# Editing a minibinder against a DUF4265 protein

The target is a DUF4265 domain-containing protein from Microbacteriaceae.

Target sequence: MTEFREHPSLASVWDGTRLVPISAAIAAEESVWFAVPPDPDLPDAPVLWEALNASRTSADTFVVCGCPVLFPGVAFGDTVRVIASGEGALVVTEIVARGGYDSARLWFEDGGVSWLEPTEQLAAEGCIVDIYTERLVGISWPSSTDLPKTLKRMEAEELLVYATE

Starting minibinder: GRITFSTAAKTMILVIFIQYRKARGEEIDVEEEKREVYEKLRKEFERMGEEDRERLERLIDLLFEGYIER

Modelled complex:
């Protein structure tokens, strides 16, 4: 598969012309690790871990600088408490403060509809976007605002499916 | 209506594990694996209204197309 992207892999915002990584995501020097909760209906599944970029705020707390796609209950901007594993990885033990964002995960239709233009449109409307693949994008927006109108329209037009908290 | 993070994550996990089995050389019967995913999501489907059930069905199809059926 050949792919051309000038699009950053970091949480990004629209600057009026293009997606640009947010400064906090660029400056984040650490990843914090979330153990995705086991589902009792999946007893044989190995534990999955999700890493998110994060910036330290105290000896044992970090602010999340990415848009989650697997771990339920955390959002961009949340502050989390960590412990160091025996191998030095920072493992999240609790979410200690909300950062004021709501999140969604988007899966785009395969069948000729470009994922990039819809993603840029959501960012232009004020979302932080975090591109994992051409089909999987995390978005976040301030909790003080409504779910982006464009997201509802895109789902109604069958361009994507989304999940929220 | 909408799909929750937890339901979407469980669905993604189910399909990711099928992808792992395929990558390790197992033969995958797509239709049988989809039926098994529906069975493992039975509780989620039972708690949804019709519109949300359709959304979850579409999510399952998108994930199979993207991760399994290429």
């Amino acid at each position: 598969m050949t792919e051309f992207r000038e699009h950053p892999s970091l949480a990004s915002v629209w600057d009026g012309t293009r997606l640009v990584p947010i400064s906090a995501a660029i400056a984040a020097e650490e990843s914090v690790w979330f153990a995705v909760p086991p589902d009792p209906d999946l007893p044989d599944a190995p534990v999955l871990w999700e890493a998110l970029n994060a910036s330290r705020t105290s000896a044992d707390t970090f602010v999340v600088c990415g848009c989650p796609v697997l771990f339920p209950g955390v959002a961009f901007g949340d502050t989390v408490r960590v412990i160091a594993s025996g191998e030095g990885a920072l493992v999240v033990t609790e979410i200690v403060a909300r950062g004021g964002y709501d999140s969604a995960r988007l899966w785009f239709e395969d069948g000729g509809v470009s994922w990039l233009e819809p993603t840029e449109q959501l960012a232009a409307e004020g979302c932080i976007v975090d591109i994992y693949t051409e089909r999987l994008v995390g978005i976040s927006w301030p909790s003080s605002t409504d779910l982006p109108k464009t997201l509802k329209r895109m789902e109604a037009e069958e361009l994507l499916v989304y999940a929220t908290e | 209506g909408r799909i929750t993070f937890s339901t979407a994550a469980k669905t993604m996990i189910l399909v990711i594990f099928i992808q792992y089995r395929k990558a390790r050389g197992e033969e995958i019967d797509v239709e049988e694996e989809k039926r098994e995913v529906y069975e493992k999501l039975r509780k989620e489907f039972e708690r949804m209204g019709e519109e949300d059930r359709e959304r979850l069905e579409r999510l399952i199809d998108l994930l199979f197309e993207g991760y399994i059926e290429r």

All structures and effects on binding here are computed predictions, plausible but unmeasured.

## 1. Met12Tyr and Lys40Ala

The modelled interface deteriorates sharply against the reference, meaning the best design so far, here the starting binder. Met12 in helix 1 had rested against target Leu70 and Trp107, and Lys40 in helix 2 against target Leu42. The variant cannot be placed reliably. Tyrosine may be too bulky, but neither edit is isolated.

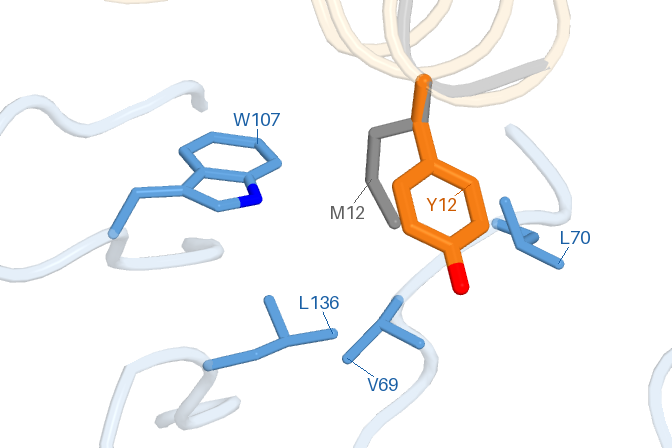
Met12Tyr overlaid on the reference pose near target Leu70 and Trp107, with the old side chain gray, the new one orange and target residues blue. Dashes in these pictures mark polar contacts in a single prediction; the text counts only contacts that most of the models share.

## 2. Phe5Ile and Lys40Gly

Predicted affinity is lower. Phe5 in helix 1 had contacted target Pro72, Arg105, Thr164 and Glu165. Isoleucine may cover that surface less well, while glycine could loosen helix 2, but the variant's placement is too uncertain to tell.

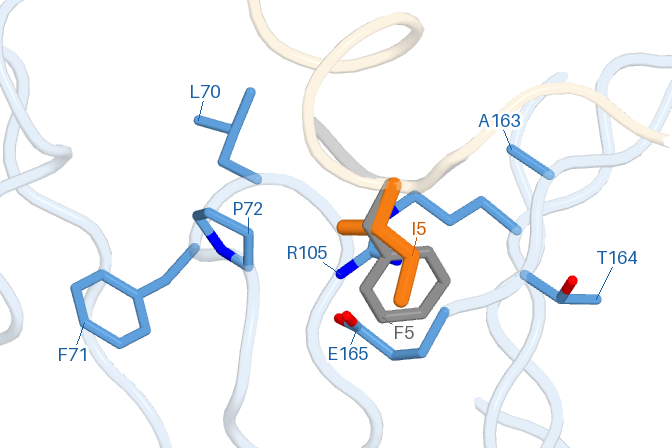
Phe5Ile overlaid on the reference pose near target Pro72, Arg105, Thr164 and Glu165.

## 3. Thr4Pro and Ala9Leu

The modelled interface improves, and this variant becomes the reference. Ala9 in helix 1 only grazed target Leu70, whereas leucine nestles against Val36, Leu70 and Pro72. In the binder's opening loop, proline stays as peripheral as threonine. Filling the hydrophobic patch is a likely explanation, though proline could also help by stiffening the loop.

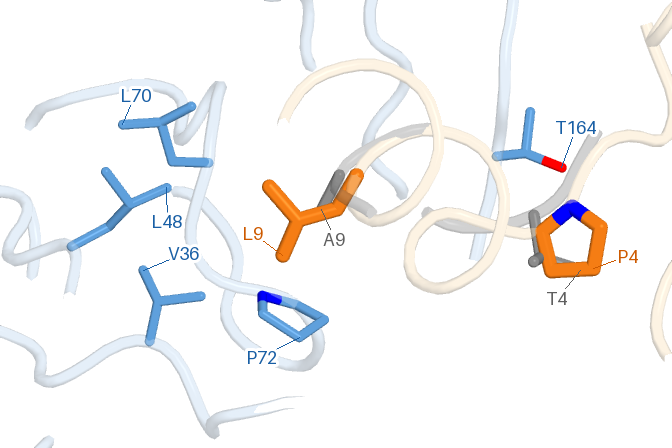
Ala9Leu and Thr4Pro with target Val36, Leu70, Pro72 and Thr164.

## 4. Phe5Leu and Arg58Glu

This pair gives much lower predicted affinity. Phe5 had covered a broad target patch including Pro72, Arg105 and Ala163, while Arg58 in helix 3 formed a salt bridge with target Glu109. No dependable arrangement emerges. Losing the ring and putting an acid near another acid could both contribute.

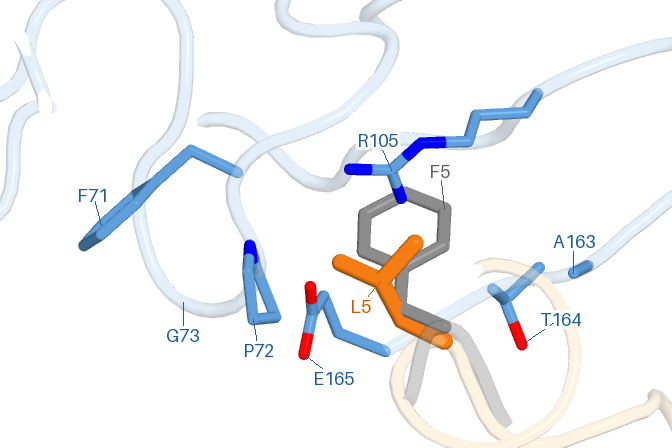
Phe5Leu overlaid on the reference pose near target Pro72, Arg105 and Ala163.

## 5. Gly1Thr and Lys10Leu

The modelled interface deteriorates greatly. The binder's terminal Gly1 made little contact, but Lys10 in helix 1 lay against target Asp39 and Leu42 and paired with Asp41. Leucine cannot supply that charge, which may matter, although the variant's own contacts are unresolved.

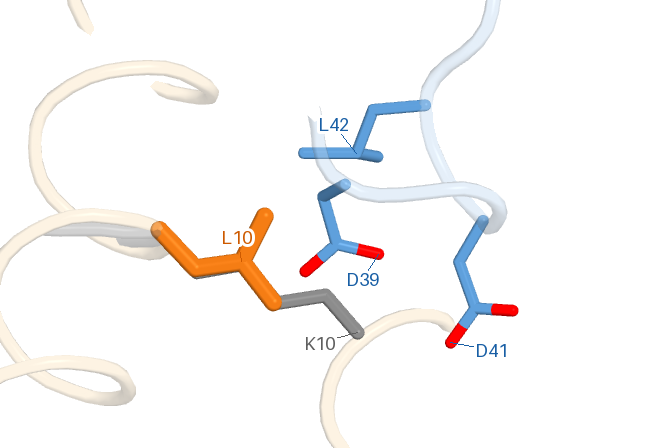
Lys10Leu overlaid on the reference pose near target Asp39, Asp41 and Leu42.

## 6. Tyr20Ile and Gly66Glu

Predicted affinity is higher, and both edits join the reference. Tyr20 in helix 1 touched target Met1, and isoleucine reaches Glu3 and Pro46 as well. In helix 3, Glu66 lies against target Arg135, which glycine hardly reached.

Snugger packing and complementary charge are both plausible causes. Contacts also change elsewhere, with binder Ile16 replacing Ile13 against target Leu48.

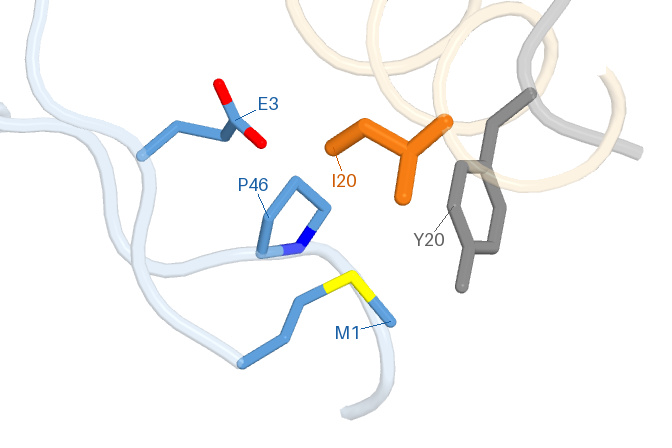
Tyr20Ile with target Met1, Glu3 and Pro46.

## 7. Arg58Lys and Glu66Lys

With these helix 3 edits, the modelled interface deteriorates. Lys58 keeps arginine's salt bridge to target Glu109 and adds one to Glu158. Lys66 pairs with target Asp110 but brings a positive charge beside Arg135. That repulsion may outweigh the new salt bridges, though the edits' effects cannot be separated.

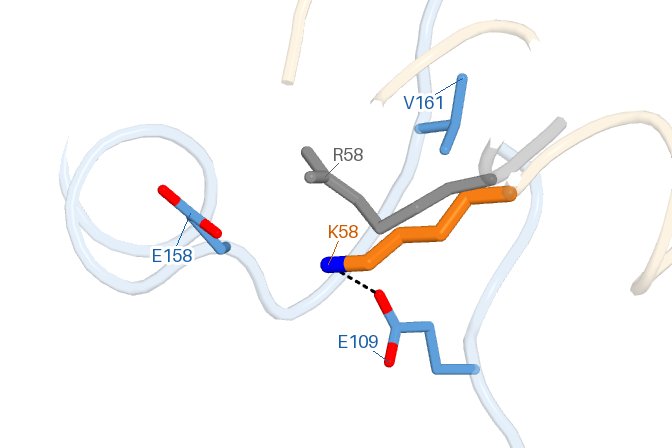
Arg58Lys with target Glu109, Glu158 and Val161.

## 8. Met12Ile

This edit lowers predicted affinity. Methionine spanned target Leu70 and Trp107, while isoleucine retains only Trp107. Both side chains are hydrophobic, so shape probably matters: the shorter, branched isoleucine lacks methionine's flexible reach.

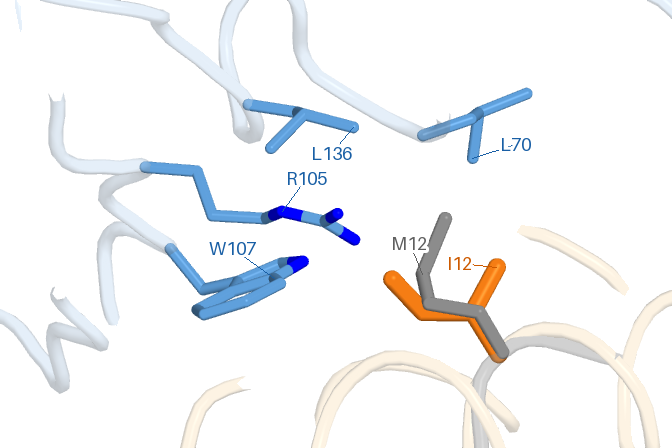
Met12Ile with target Leu70, Arg105, Trp107 and Leu136.

## 9. Leu62Met

Predicted affinity is essentially unchanged, so the reference keeps leucine. Leu62 in helix 3 meets target Trp107 and Glu109, and methionine extends to Phe108 and Val161 too. Meanwhile, binder Arg58 loses its packing against target Glu109. Touching more of the target brings no clear benefit here.

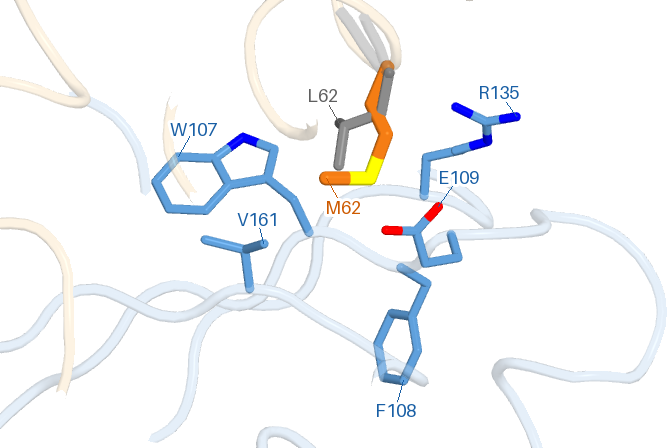
Leu62Met with target Trp107, Phe108, Glu109 and Val161.

## 10. Lys10Ser

The modelled interface deteriorates severely. Serine hydrogen-bonds to target Asp39 but gives up lysine's salt bridge to Asp41 and its contact with Leu42. Binder Lys43 picks up a bridge to target Asp41 without making up the loss. This acidic target loop appears to favor a long, positive side chain at binder position 10.

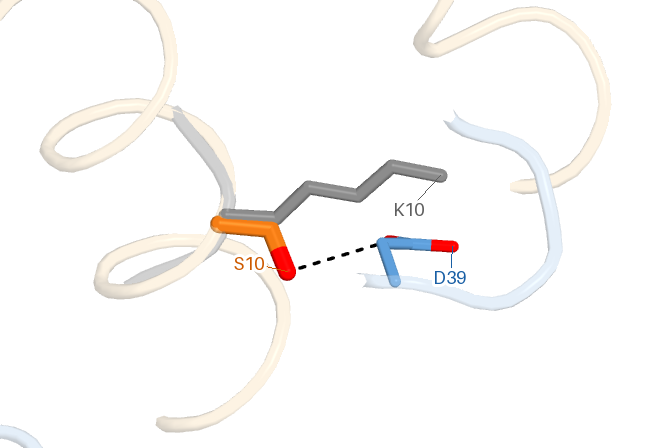
Lys10Ser near target Asp39, with the reference binder overlaid on the new pose.

## 11. Leu62Arg

The modelled interface improves, making this the reference. Arginine gives up leucine's contacts with target Trp107 and Glu109 and sits near the similarly charged Arg135, so its own contacts do not explain the result.

The whole binder shifts, however: its Phe5 gains target Leu106 and Trp107 while leaving Pro72, and its Ile3 moves from target Val161 to Glu109. The benefit may come from this new seating.

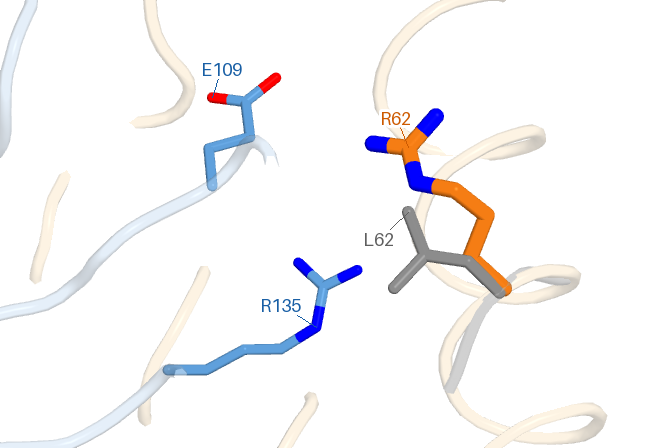
Leu62Arg near target Glu109 and Arg135, with the preceding binder overlaid on the new pose.

## 12. Leu59Lys

Predicted affinity is far lower. Leu59 in helix 3 leaned on target Trp107, whereas lysine forms a salt bridge with Glu109 instead. Binder Ile3 and Arg55 also lose packing against that glutamate. A charge pair seems a poor exchange for hydrophobic cover over the tryptophan ring.

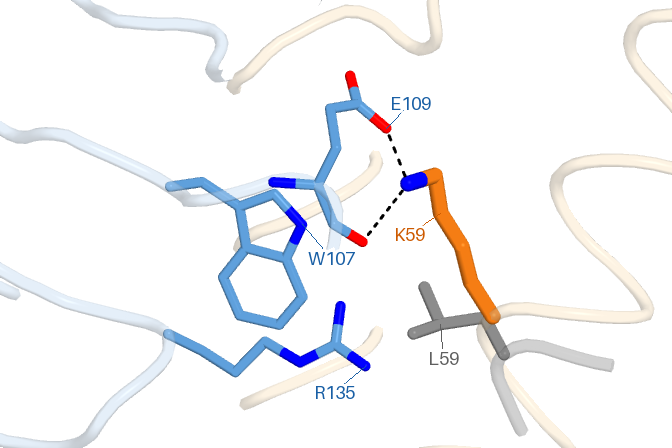
Leu59Lys with target Trp107, Glu109 and Arg135.

## 13. Arg2Ala

Shortening this side chain lowers predicted affinity. From the binder's opening loop, Arg2 lay along target Glu109, Glu158 and Val161, paired with Asp110 and hydrogen-bonded to the Glu158 backbone. Alanine keeps only the Glu109 contact, suggesting that arginine's reach and charged tip help secure the loop.

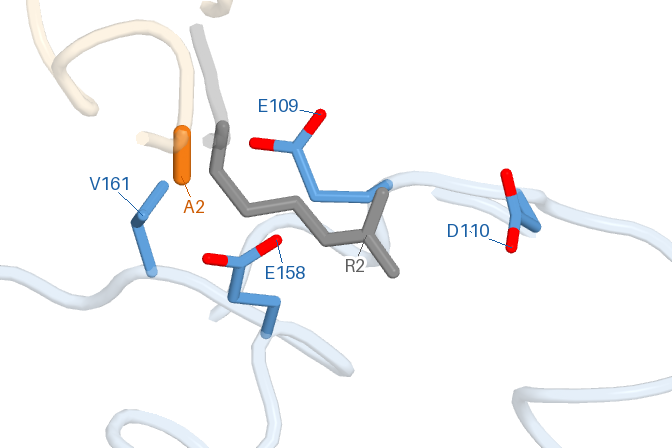
Arg2Ala with target Glu109, Asp110, Glu158 and Val161.

## 14. Met12Gln

Here the modelled interface deteriorates sharply. Methionine sat against target Trp107, but glutamine only brushes it, and binder Leu63 loses contact with the ring too. Glutamine is about as long as methionine, so its polar amide is the likely mismatch. Together with Met12Ile, this suggests that both shape and hydrophobicity count.

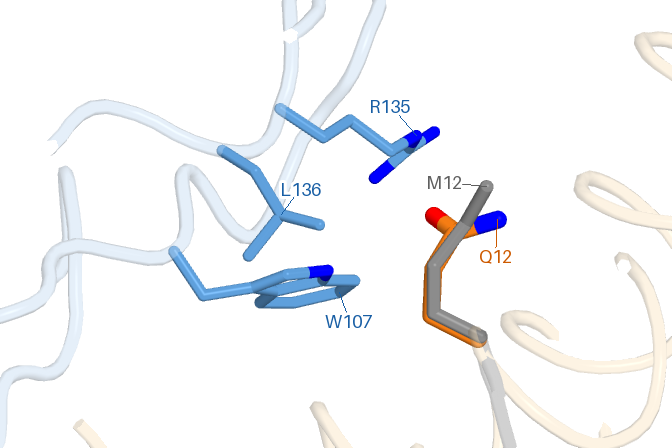
Met12Gln with target Trp107, Arg135 and Leu136.

## 15. Gly1Asn and Pro4Val

These loop edits give much lower predicted affinity. The backbone of Gly1 had hydrogen-bonded to target Glu158, while Pro4 only skimmed target Val161. The variant has no trustworthy placement. Glycine and proline have unusual backbone preferences, so replacing either might reshape the loop.

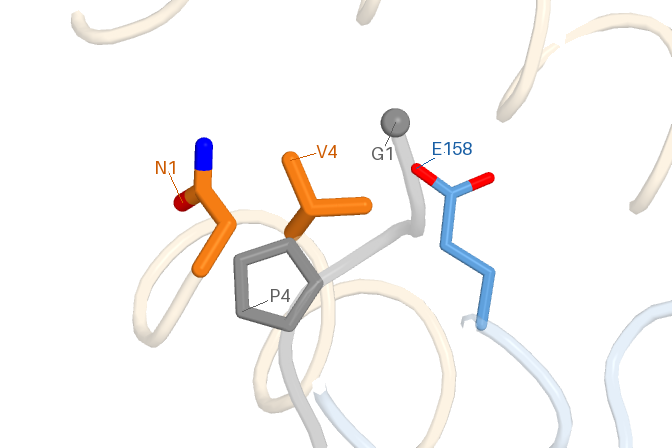
Gly1Asn and Pro4Val overlaid on the reference pose near target Glu158.

## 16. Arg2Lys and Lys10Asn

The modelled interface deteriorates greatly. Lys2 still touches target Glu158 and Val161 but lacks arginine's bridge to Asp110. Asn10 stays against target Asp39 and Leu42 and hydrogen-bonds to Asp39, yet loses the salt bridges to Asp39 and Asp41. This fits the need for charge suggested by Lys10Ser, though either edit could contribute.

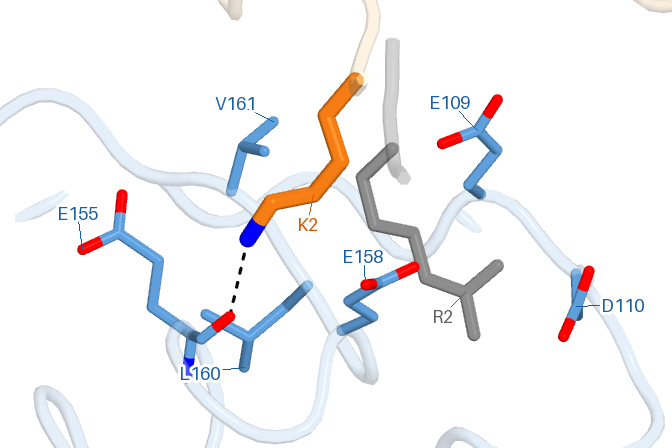
Arg2Lys with target Asp110, Glu155, Glu158 and Val161.

## What this target wants from a binder

The best design is variant 11, which carries Thr4Pro, Ala9Leu, Tyr20Ile, Leu62Arg and Gly66Glu. Its interface is modelled with confidence, and its predicted affinity is far higher than the starting binder's.

Final sequence: GRIPFSTALKTMILVIFIQIRKARGEEIDVEEEKREVYEKLRKEFERMGEEDRERLERLIDRLFEEYIER

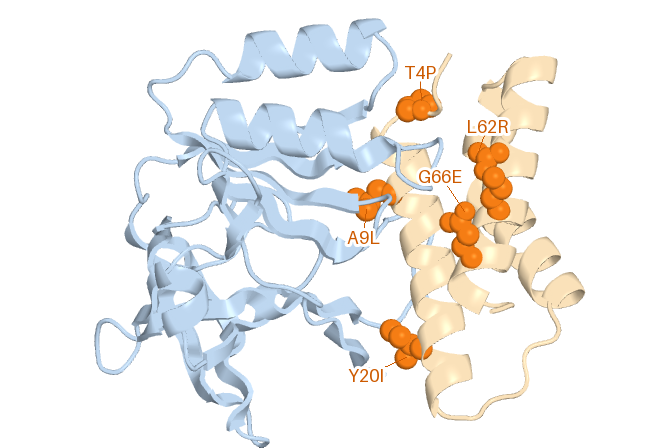
The whole final complex, with the target pale blue, the binder pale orange and side chains that differ from the start as orange spheres.

The predictions favor hydrophobic cover around target Trp107, supplied by binder Phe5, Ala8, Met12, Leu59 and Leu63. The clearest evidence supports flexible, nonpolar methionine at position 12 and leucine at 59. An aromatic ring at 5, leucine at 9 and isoleucine at 20 have support only from paired edits.

Around that core, they favor long, positive side chains: Lys10 for target Asp39 and Asp41, and Arg2 for target Asp110. Binder Glu66 complements target Arg135, while binder Arg62 may help indirectly through the shifted pose.

They argue against polar or charged replacements at binder positions 12 and 59, branching at 12 and short neutral residues at 2 or 10. More tentatively, they disfavor a positive charge at 66 and replacing Gly1 and Pro4 together.